Engineer: The target is an antibiotic biosynthesis monooxygenase from Actinomycetes, or possibly one domain of it: MTFIQIVEMRSRNIDELRALYERWEQATEGTATLRRSILTQNRNDPHQVTIIAFFDSYEAAMQNSRLPETTALAGKAAALAEGPLAFHDLDVLDEHPGTTRVSP

The starting binder is a nanobody: QVQLQESGGGLVQAGGSLRLSCAASGSTFSLSFMGWYRQAPGKQRELVAVIFGSESAYADSVKGRFTISRDNAKNTVYLQMDSLRPEDTAVYYCNAGLSPLSSDQYWGQGTQVTVSS

Structure prediction before any mutation:
């Protein structure tokens, strides 16, 4: 079952967060189980950051969490945050592709 | 499950020192990080220090004054607080997790640190 982790944090250091992810991606090439990661900024609160991470399963996400490189990433991300990180662990029940040819 | 118990808080004059301890019990063999947050009245809880593997990170406001350390044999994390200032006054919370990216995170009840001018 496809699994999504949502990570919410506040940060004034978004460029540093992007750099951390890039280093993590390089360090975990060939061992990471992450399918996709989306970094977002709240339109109405620009220091509110939400990361949406996609995995093939909960077990794949837990394998990723045990990598030393991922522990280092998360510790360094916590130091760039204002306050604690918050997590939502989500099983995907349904996925519905949108229609891409509907008028903008 | 994991339980965290803080100790070592109290009242101290500015310029003084305190050492906080946090003992973890329960299923502790998989904790990947341990750390300290603090919360002053009316403020958000903020990071003080975190230790993960052989690395540590600190809030800018405490660098050079506070030192985090961990005793893996006792499953205990320490915060040595030197050169204390009135703005360090807060409830200090121990935090630990299986992974920093896991929702399995644990919090202690907190210990009050009060720094008088």
């Amino acid at each position: 079952m496809t699994f999504i982790q949502i990570v919410e944090m506040r940060s004034r250091n978004i460029d540093e967060l992007r750099a951390l992810y890039e280093r993590w991606e390089q360090a975990t090439e060939g061992t990471a189980t992450l399918r996709r990661s989306i970094l977002t900024q709240n339109r109405n609160d620009p220091h509110q950051v939400t990361i949406i991470a996609f995995f093939d399963s909960y077990e794949a996400a837990m394998q990723n969490s045990r990598l030393p490189e991922t522990t280092a990433l998360a510790g360094k991300a916590a130091a760039l945050a204002e306050g604690p990180l918050a997590f939502h662990d989500l099983d995907v029940l349904d996925e519905h592709p949108g229609t891409t040819r509907v008028s903008p | 499950q994991v339980q965290l118990q803080e100790s070592g808080g109290g009242l101290v004059q500015a310029g003084g020192s305190l050492r906080l301890s946090c003992a973890a019990s329960g299923s502790t063999f998989s904790l990947s990080f341990m750390g300290w947050y603090r919360q002053a009245p009316g403020k958000q809880r903020e990071l003080v220090a975190v230790i993960f593997g052989s690395e540590s990170a600190y809030a800018d406001s405490v660098k050079g004054r506070f030192t985090i350390s961990r005793d893996n044999a006792k499953n205990t994390v320490y915060l040595q607080m030197d050169s204390l200032r009135p703005e360090d006054t807060a409830v200090y919370y121990c935090n630990a997790g299986l992974s920093p990216l896991s929702s399995d995170q644990y919090w202690g009840q907190g210990t009050q640190v009060t720094v008088s001018s």

How does it sit?

Analyst: All structures and binding effects here are computed, not measured. Numbering runs sequentially along each chain, without an antibody scheme.

In CDR3, the binder's Leu101 lies against target Thr70, Ala74 and Phe87, and its backbone hydrogen-bonds to target Gln5. Binder Ser99 and Ser103 hydrogen-bond to the target's Ser65 backbone and Asp89, respectively. In CDR2, Phe52 covers the target helix at Thr71, Ala72 and Gly75, while Glu55 forms a salt bridge with target Lys76. The framework rests on target Ala79 and Pro84.

Engineer: Would the binder mutations Ser32→Leu, Phe52→Asn and Leu101→Met tighten or loosen the grip on the target?

Analyst: Loosen it, the predictions say. No reliable pose emerges. Polar Asn52 may cover the target helix less well than phenylalanine, but the three effects can't be separated.

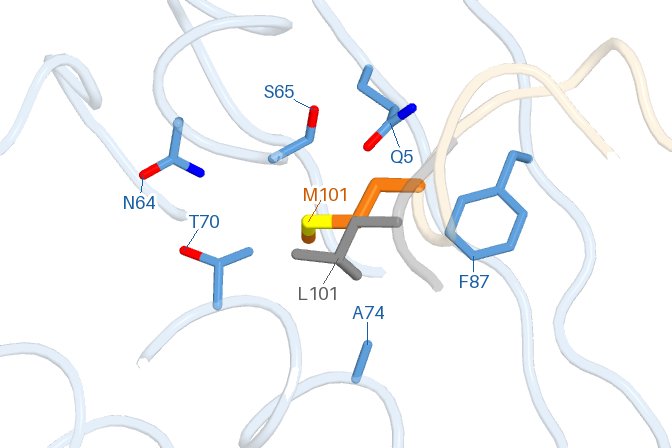
Leu101→Met near target Gln5, Ala74 and Phe87, with the old side chain gray, the new one orange and target residues blue. Here and below, any dashes link polar atoms that lie close in one sampled model; the description keeps to bonds found in a majority of the models.

Engineer: Does Ser103→Asp make this binder stickier?

Analyst: No, it's predicted to be far less sticky, with no settled pose. Serine hydrogen-bonds to target Asp89, so aspartate probably brings two negative charges together.

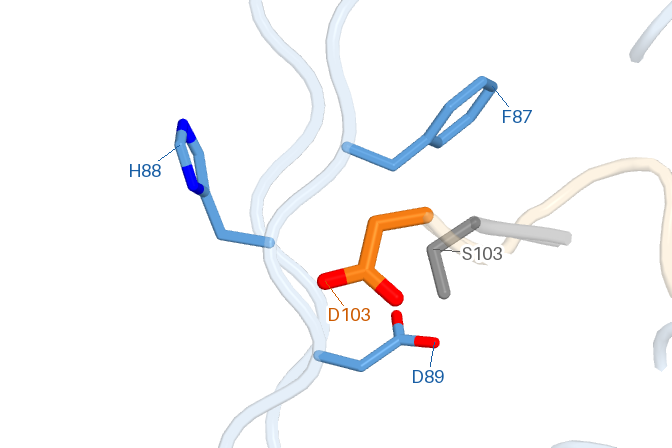
Ser103→Asp beside target Phe87, His88 and Asp89.

Engineer: How would you describe the impact of Pro100→Val with Ser102→Phe?

Analyst: Strongly negative, most likely. Pro100 sits against target Thr71 and Ala74, while Ser102 only grazes target Gln5 and Phe87. A reshaped or crowded loop is plausible, but there's no trustworthy pose to tell.

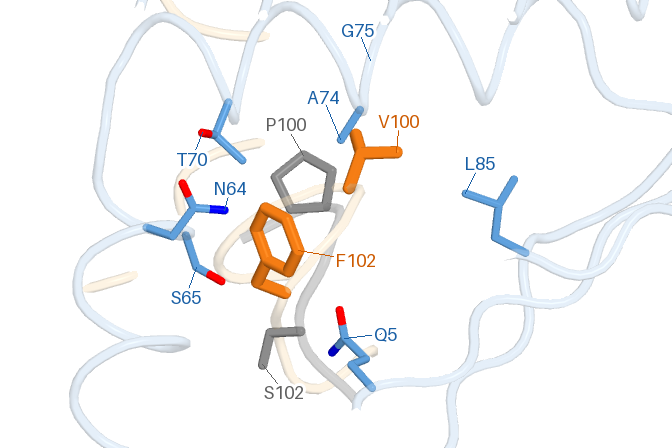
Pro100→Val and Ser102→Phe near target Gln5, Ser65 and Ala74.

Engineer: Would Phe52→Tyr with Leu101→Trp hurt binding?

Analyst: No, likely no real effect. Tyr52 keeps the same helix contacts. Trp101 reaches target Val7, Ile51 and Leu85 and adds a hydrogen bond to Gln5, suggesting room for a ring. However, binder Glu55 loses its salt bridge, which may offset the gain.

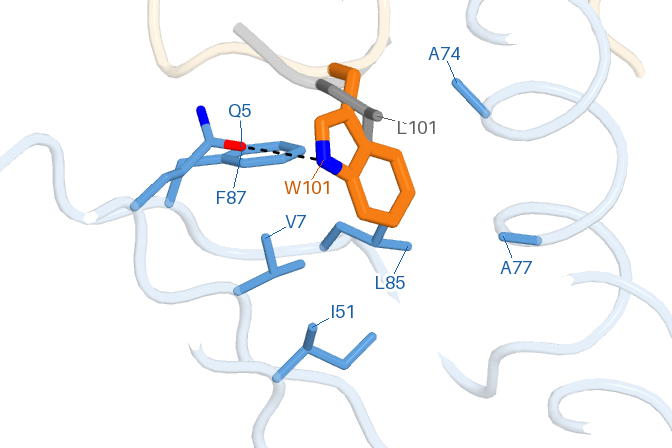
Leu101→Trp among target Gln5, Val7, Ile51 and Phe87.

Engineer: What verdict would you give Phe52→Leu, Leu101→Pro and Ser103→Thr?

Analyst: Very unfavourable; predicted binding drops sharply and the pose becomes uncertain. All three positions contact the target. Proline may distort the backbone that bonds to target Gln5, though it isn't tested alone.

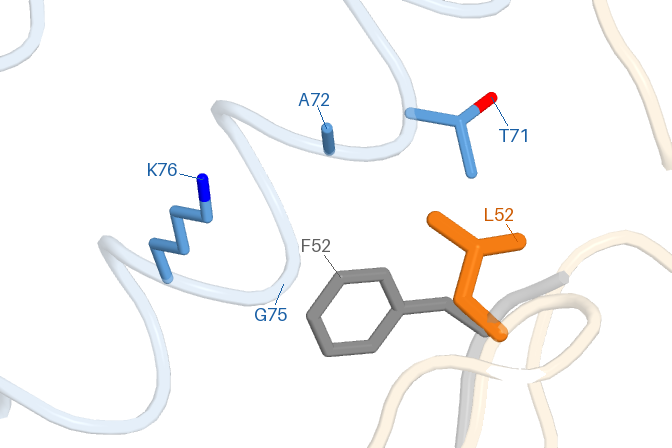
Phe52→Leu by target Thr71, Ala72, Gly75 and Lys76.

Engineer: Would Phe52→Gly, Ala57→Leu and Leu101→Met tighten or loosen the grip?

Analyst: Neither, likely. Gly52 gives up the helix contacts, but neighbouring Leu57 picks up target Gly75 and Lys76, perhaps compensating. Met101 shifts toward target Ala77, Ala78 and Leu85, losing the Gln5 bond. The starting design remains the current lead.

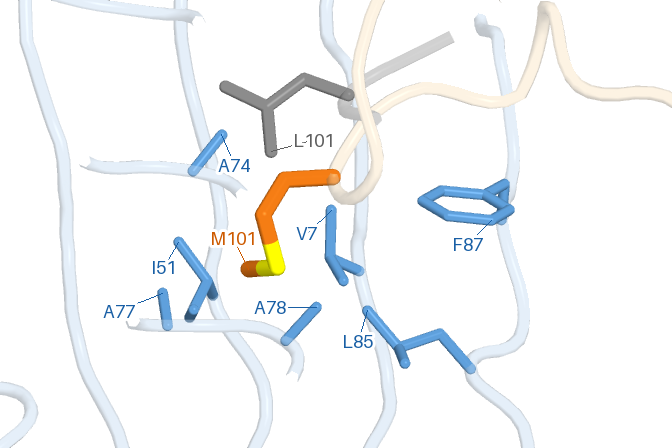
Leu101→Met near target Ala74, Ala77, Ala78 and Leu85.

Engineer: Does Ala59→Pro with Ser103→Asn make it stickier?

Analyst: Yes, stickier in the prediction, and this becomes the current lead. Position 103 trades its bond to target Asp89 for one to the backbone of target Phe87, and also leans on that residue. An amide is well suited to pairing with a strand's backbone. Pro59 only brushes target Ala79, while binder Val50 and Ala57 settle onto target Gly75 and Lys76. Either mutation could be responsible.

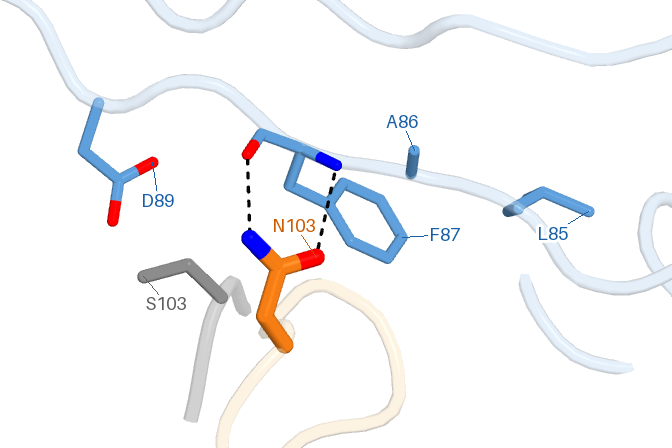
Ser103→Asn beside target Ala86, Phe87 and Asp89.

Engineer: What is the impact of Ala57→Ser on that design?

Analyst: Negative, most likely. Alanine's methyl rests against target Lys76, whereas serine hardly reaches it. This spot seems to prefer a nonpolar group, perhaps because much of lysine's side chain is hydrocarbon.

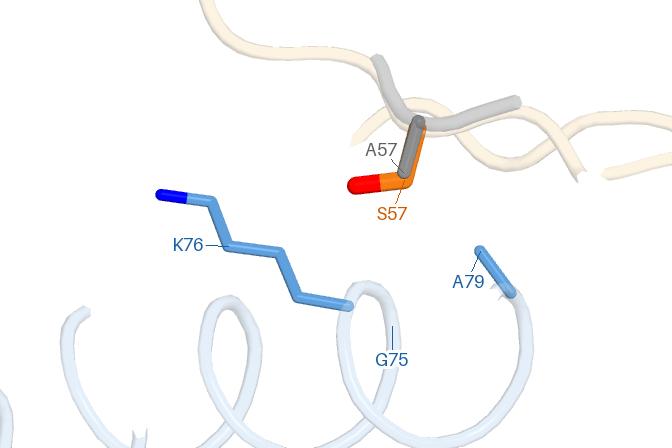
Ala57→Ser facing target Gly75, Lys76 and Ala79.

Engineer: Would Ser99→Asp with Ser102→Ile hurt?

Analyst: Yes, it's predicted to hurt badly. Both new residues reach target Met62, and Asp99 hydrogen-bonds to target Ser65, so the contacts don't explain the loss. Partly burying a charge could be one hidden cost.

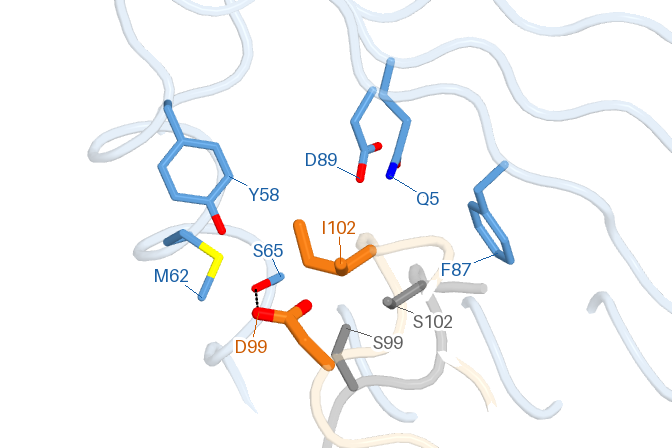
Ser99→Asp and Ser102→Ile near target Met62, Ser65 and Phe87.

Engineer: Your verdict on Ala57→Lys with Leu101→Tyr?

Analyst: Unfavourable; computed binding falls steeply, with no dependable pose. Lys57 would put a positive charge next to target Lys76. Tyrosine also brings a hydroxyl to leucine's largely nonpolar site, so both may contribute.

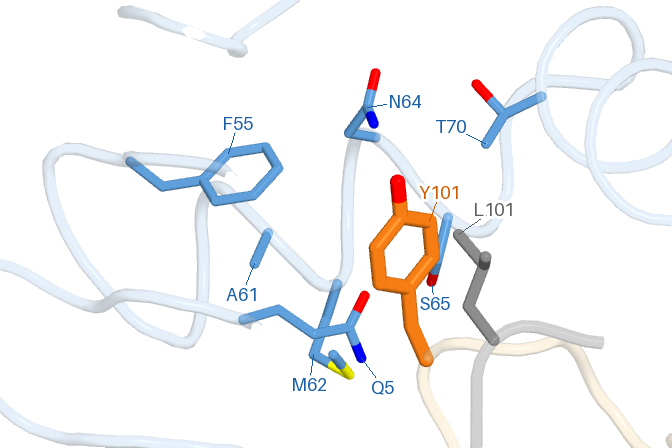
Leu101→Tyr near target Gln5, Ser65 and Thr70.

Engineer: Would Ser99→His with Pro100→Ala tighten or loosen the grip?

Analyst: Tighten it, by prediction, so both carry into the current lead. Ser99 has only a glancing contact with target Ser65; histidine hydrogen-bonds to it and lies against target Met62. Its ring can do both without a full charge. Ala100 keeps target Thr71 but lets go of Ala74, and may relax the loop. Their shares of the gain are unknown.

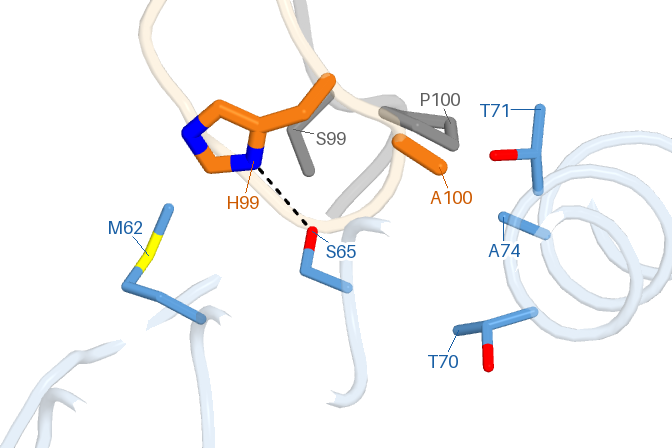
Ser99→His and Pro100→Ala near target Met62, Ser65 and Thr71.

Engineer: Does Phe52→Thr with Tyr58→Leu make it stickier?

Analyst: No, about equally sticky in the model. Thr52 retains only target Thr71 from the ring's broad footprint, and position 58 stays peripheral. Apparently the ring at 52 is dispensable in this combination. The current lead stands.

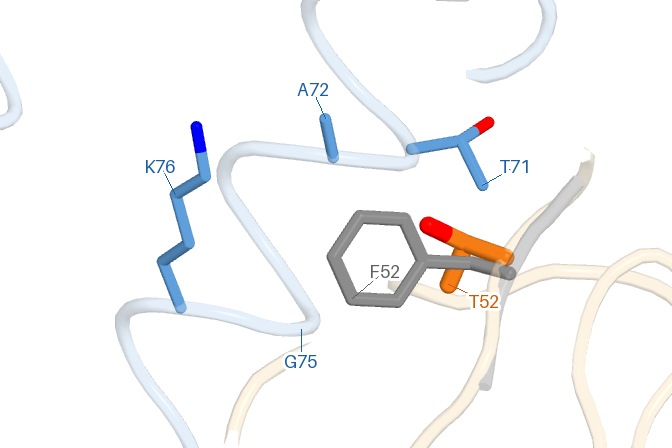
Phe52→Thr against target Thr71, Ala72, Gly75 and Lys76.

Engineer: How would you describe Ala57→Arg with Ser102→Ala?

Analyst: Very negative, most likely, and no clear pose forms. Ser102 has little target contact to lose, so I suspect arginine: like lysine, it puts a long, positive side chain beside target Lys76.

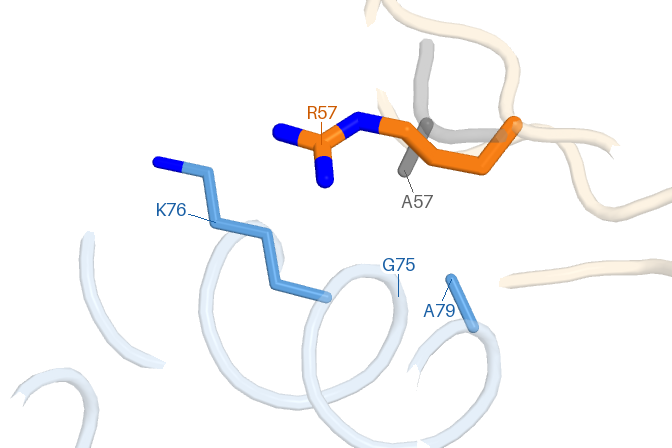
Ala57→Arg facing target Gly75, Lys76 and Ala79.

Engineer: Would Leu101→Phe hurt how it sticks?

Analyst: No, it should help, actually, and it joins the current lead. Phenylalanine keeps the backbone bond to target Gln5 and the contacts with Thr70, Ala74 and Phe87, then adds target Leu73. The ring probably fills this hydrophobic pocket more completely. Next door, binder Ala100 gains a backbone-to-backbone hydrogen bond with target Ser65, although His99 loses its own bond there. As a lone mutation, Phe101 earns the credit.

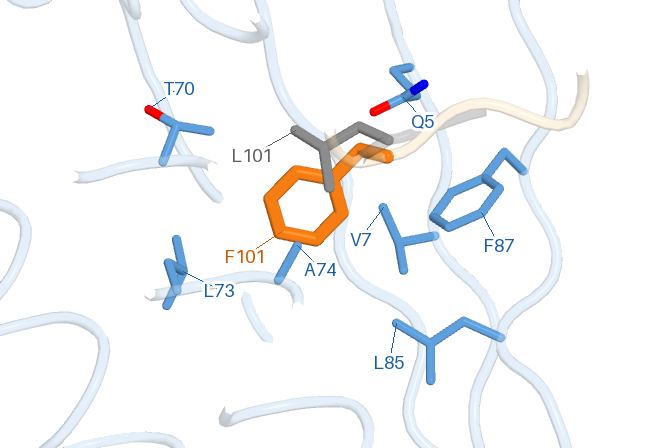
Leu101→Phe among target Gln5, Leu73, Ala74 and Phe87.

Engineer: What verdict would you give Phe29→Ser, Ser32→Ala and Ser102→Thr?

Analyst: Favourable; predicted binding goes up, and all three enter the current lead. Position 29 stays off the target, while 32 and 102 just skim target Thr71 and Phe87, respectively. Binder His99 regains its hydrogen bond to target Ser65, so the benefit may come indirectly through loop positioning.

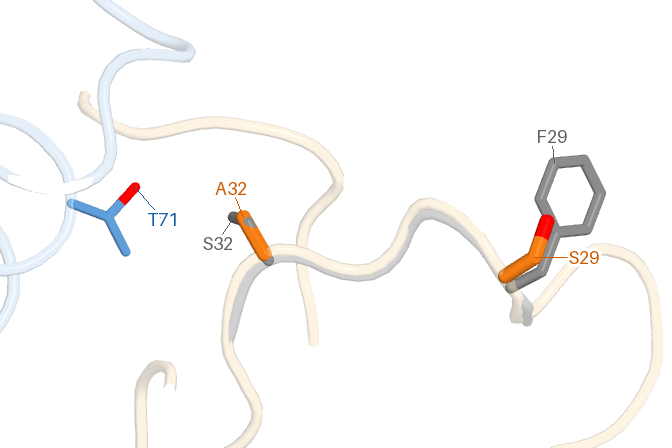
Ser32→Ala and Phe29→Ser, with target Thr71.

Engineer: Would Phe33→Leu with Phe101→Tyr tighten or loosen the grip?

Analyst: Loosen it, going by the model. Leu33 gains contact with target Thr71 and Ala74, and Tyr101 reaches target Val7 and hydrogen-bonds to target Tyr21. That bond may not repay the cost of burying a hydroxyl. Binder Ala57 also slips off target Lys76, so the cause is uncertain.

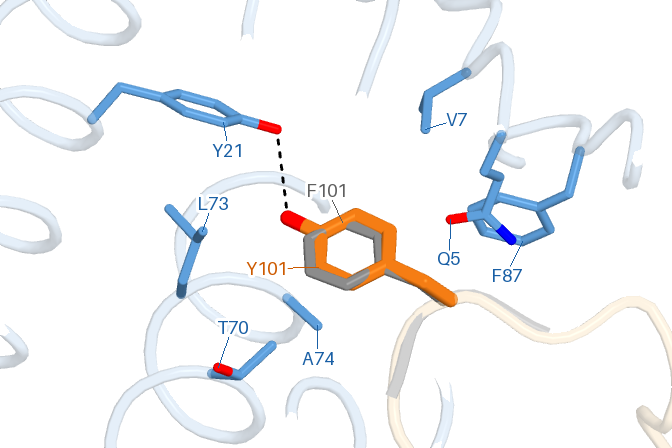
Phe101→Tyr among target Val7, Tyr21, Leu73 and Phe87.

Engineer: Do Ala32→Pro, Phe52→Leu and Tyr58→Ala make it stickier?

Analyst: No, much less sticky, as modelled. Leu52 loses target Lys76, and binder Ala100 fits less closely against target Ser65. Those small changes hardly explain so large a drop. Proline or the loss of tyrosine might disturb the binder's own loops.

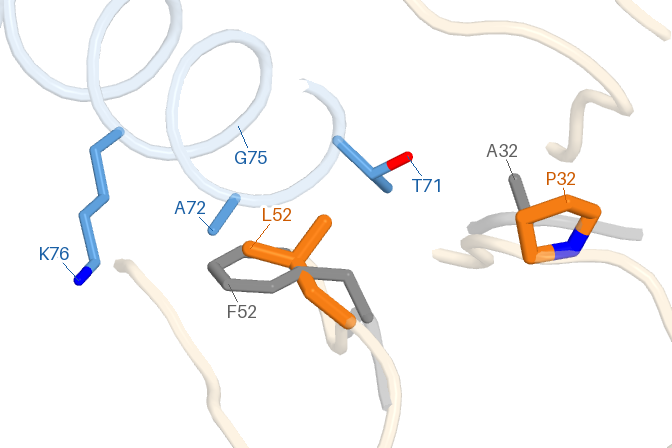
Phe52→Leu and Ala32→Pro near target Thr71, Ala72 and Lys76.

Engineer: What is the impact of Tyr58→Glu, Phe101→Tyr and Thr102→Asp?

Analyst: Heavily negative, most likely. Tyr101 occupies the pocket, this time without bonding to target Tyr21, and binder His99 and Ala100 no longer nestle against target Ser65. An unpaired hydroxyl could be costly, as could two new negative charges at the interface's edge.

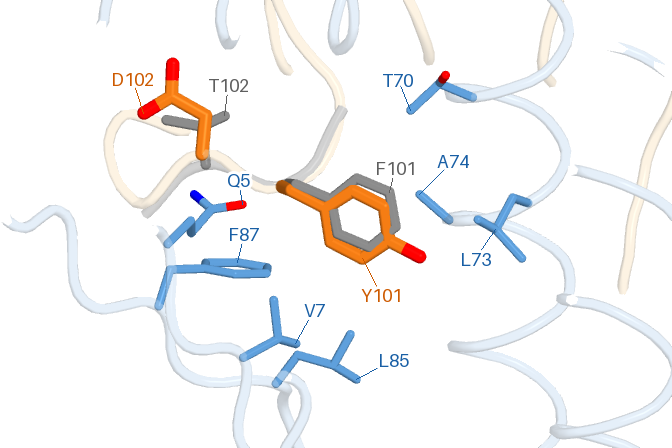
Phe101→Tyr and Thr102→Asp near target Val7, Leu73 and Phe87.

Engineer: Would Phe52→Trp with Pro59→Ile hurt?

Analyst: Yes, it's predicted to hurt. Tryptophan covers the same helix residues as phenylalanine, Ile59 stays marginal, and binder Ala57 loses target Lys76. Extra bulk or the missing proline may shift CDR2.

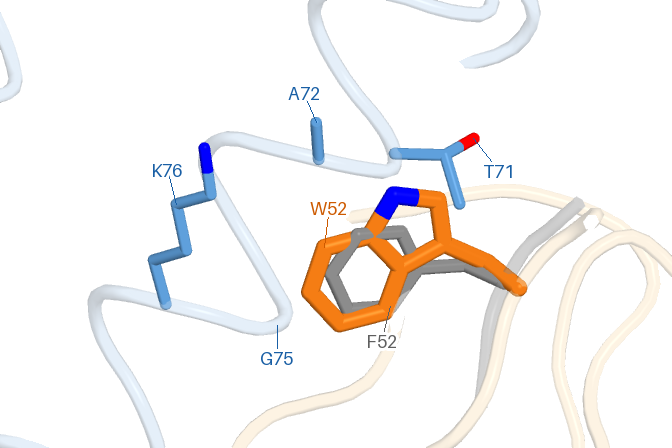
Phe52→Trp over target Thr71, Ala72, Gly75 and Lys76.

Engineer: So which design comes out best?

Analyst: The one carrying Phe29→Ser, Ser32→Ala, Ala59→Pro, Ser99→His, Pro100→Ala, Leu101→Phe, Ser102→Thr and Ser103→Asn. It has a confidently modelled interface and is predicted to bind far better than the start.

Its sequence is: QVQLQESGGGLVQAGGSLRLSCAASGSTSSLAFMGWYRQAPGKQRELVAVIFGSESAYPDSVKGRFTISRDNAKNTVYLQMDSLRPEDTAVYYCNAGLHAFTNDQYWGQGTQVTVSS

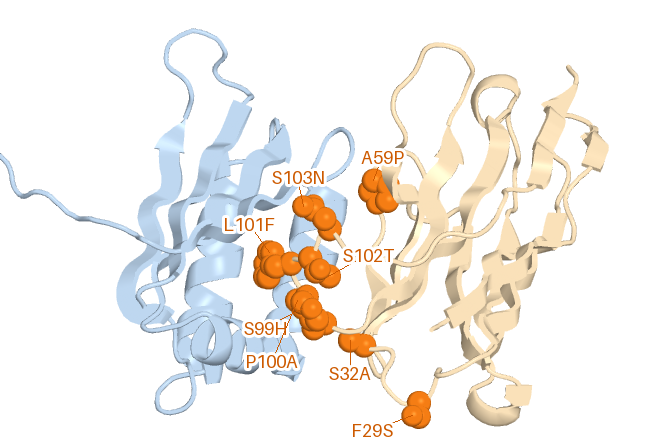
The whole final complex, with the target pale blue, the binder pale orange and side chains that differ from the start as orange spheres.

Engineer: What does this target want from a binder?

Analyst: The predictions favour a CDR3 anchored by phenylalanine at 101, filling the pocket of target Thr70, Leu73, Ala74 and Phe87 while its backbone bonds to Gln5. Around it, they favour histidine at 99 and a small alanine at 100 to engage target Ser65, and asparagine at 103 for the target's Phe87 backbone, though each of those arrives alongside another mutation.

Along the target helix, binder Leu47, Val50, Phe52 and Ala57 supply nonpolar cover, and Glu55 pairs with target Lys76. Position 52 tolerates some variety, while 57 seems best kept nonpolar.

The predictions argue against aspartate at 103 and serine at 57. With less certainty, since other mutations accompany them, they also disfavour positive charge at 57, acids at 99 or 102, and tyrosine or proline at 101. Extra contacts alone don't ensure better predicted binding, so the chemistry of each side chain needs to match its surroundings.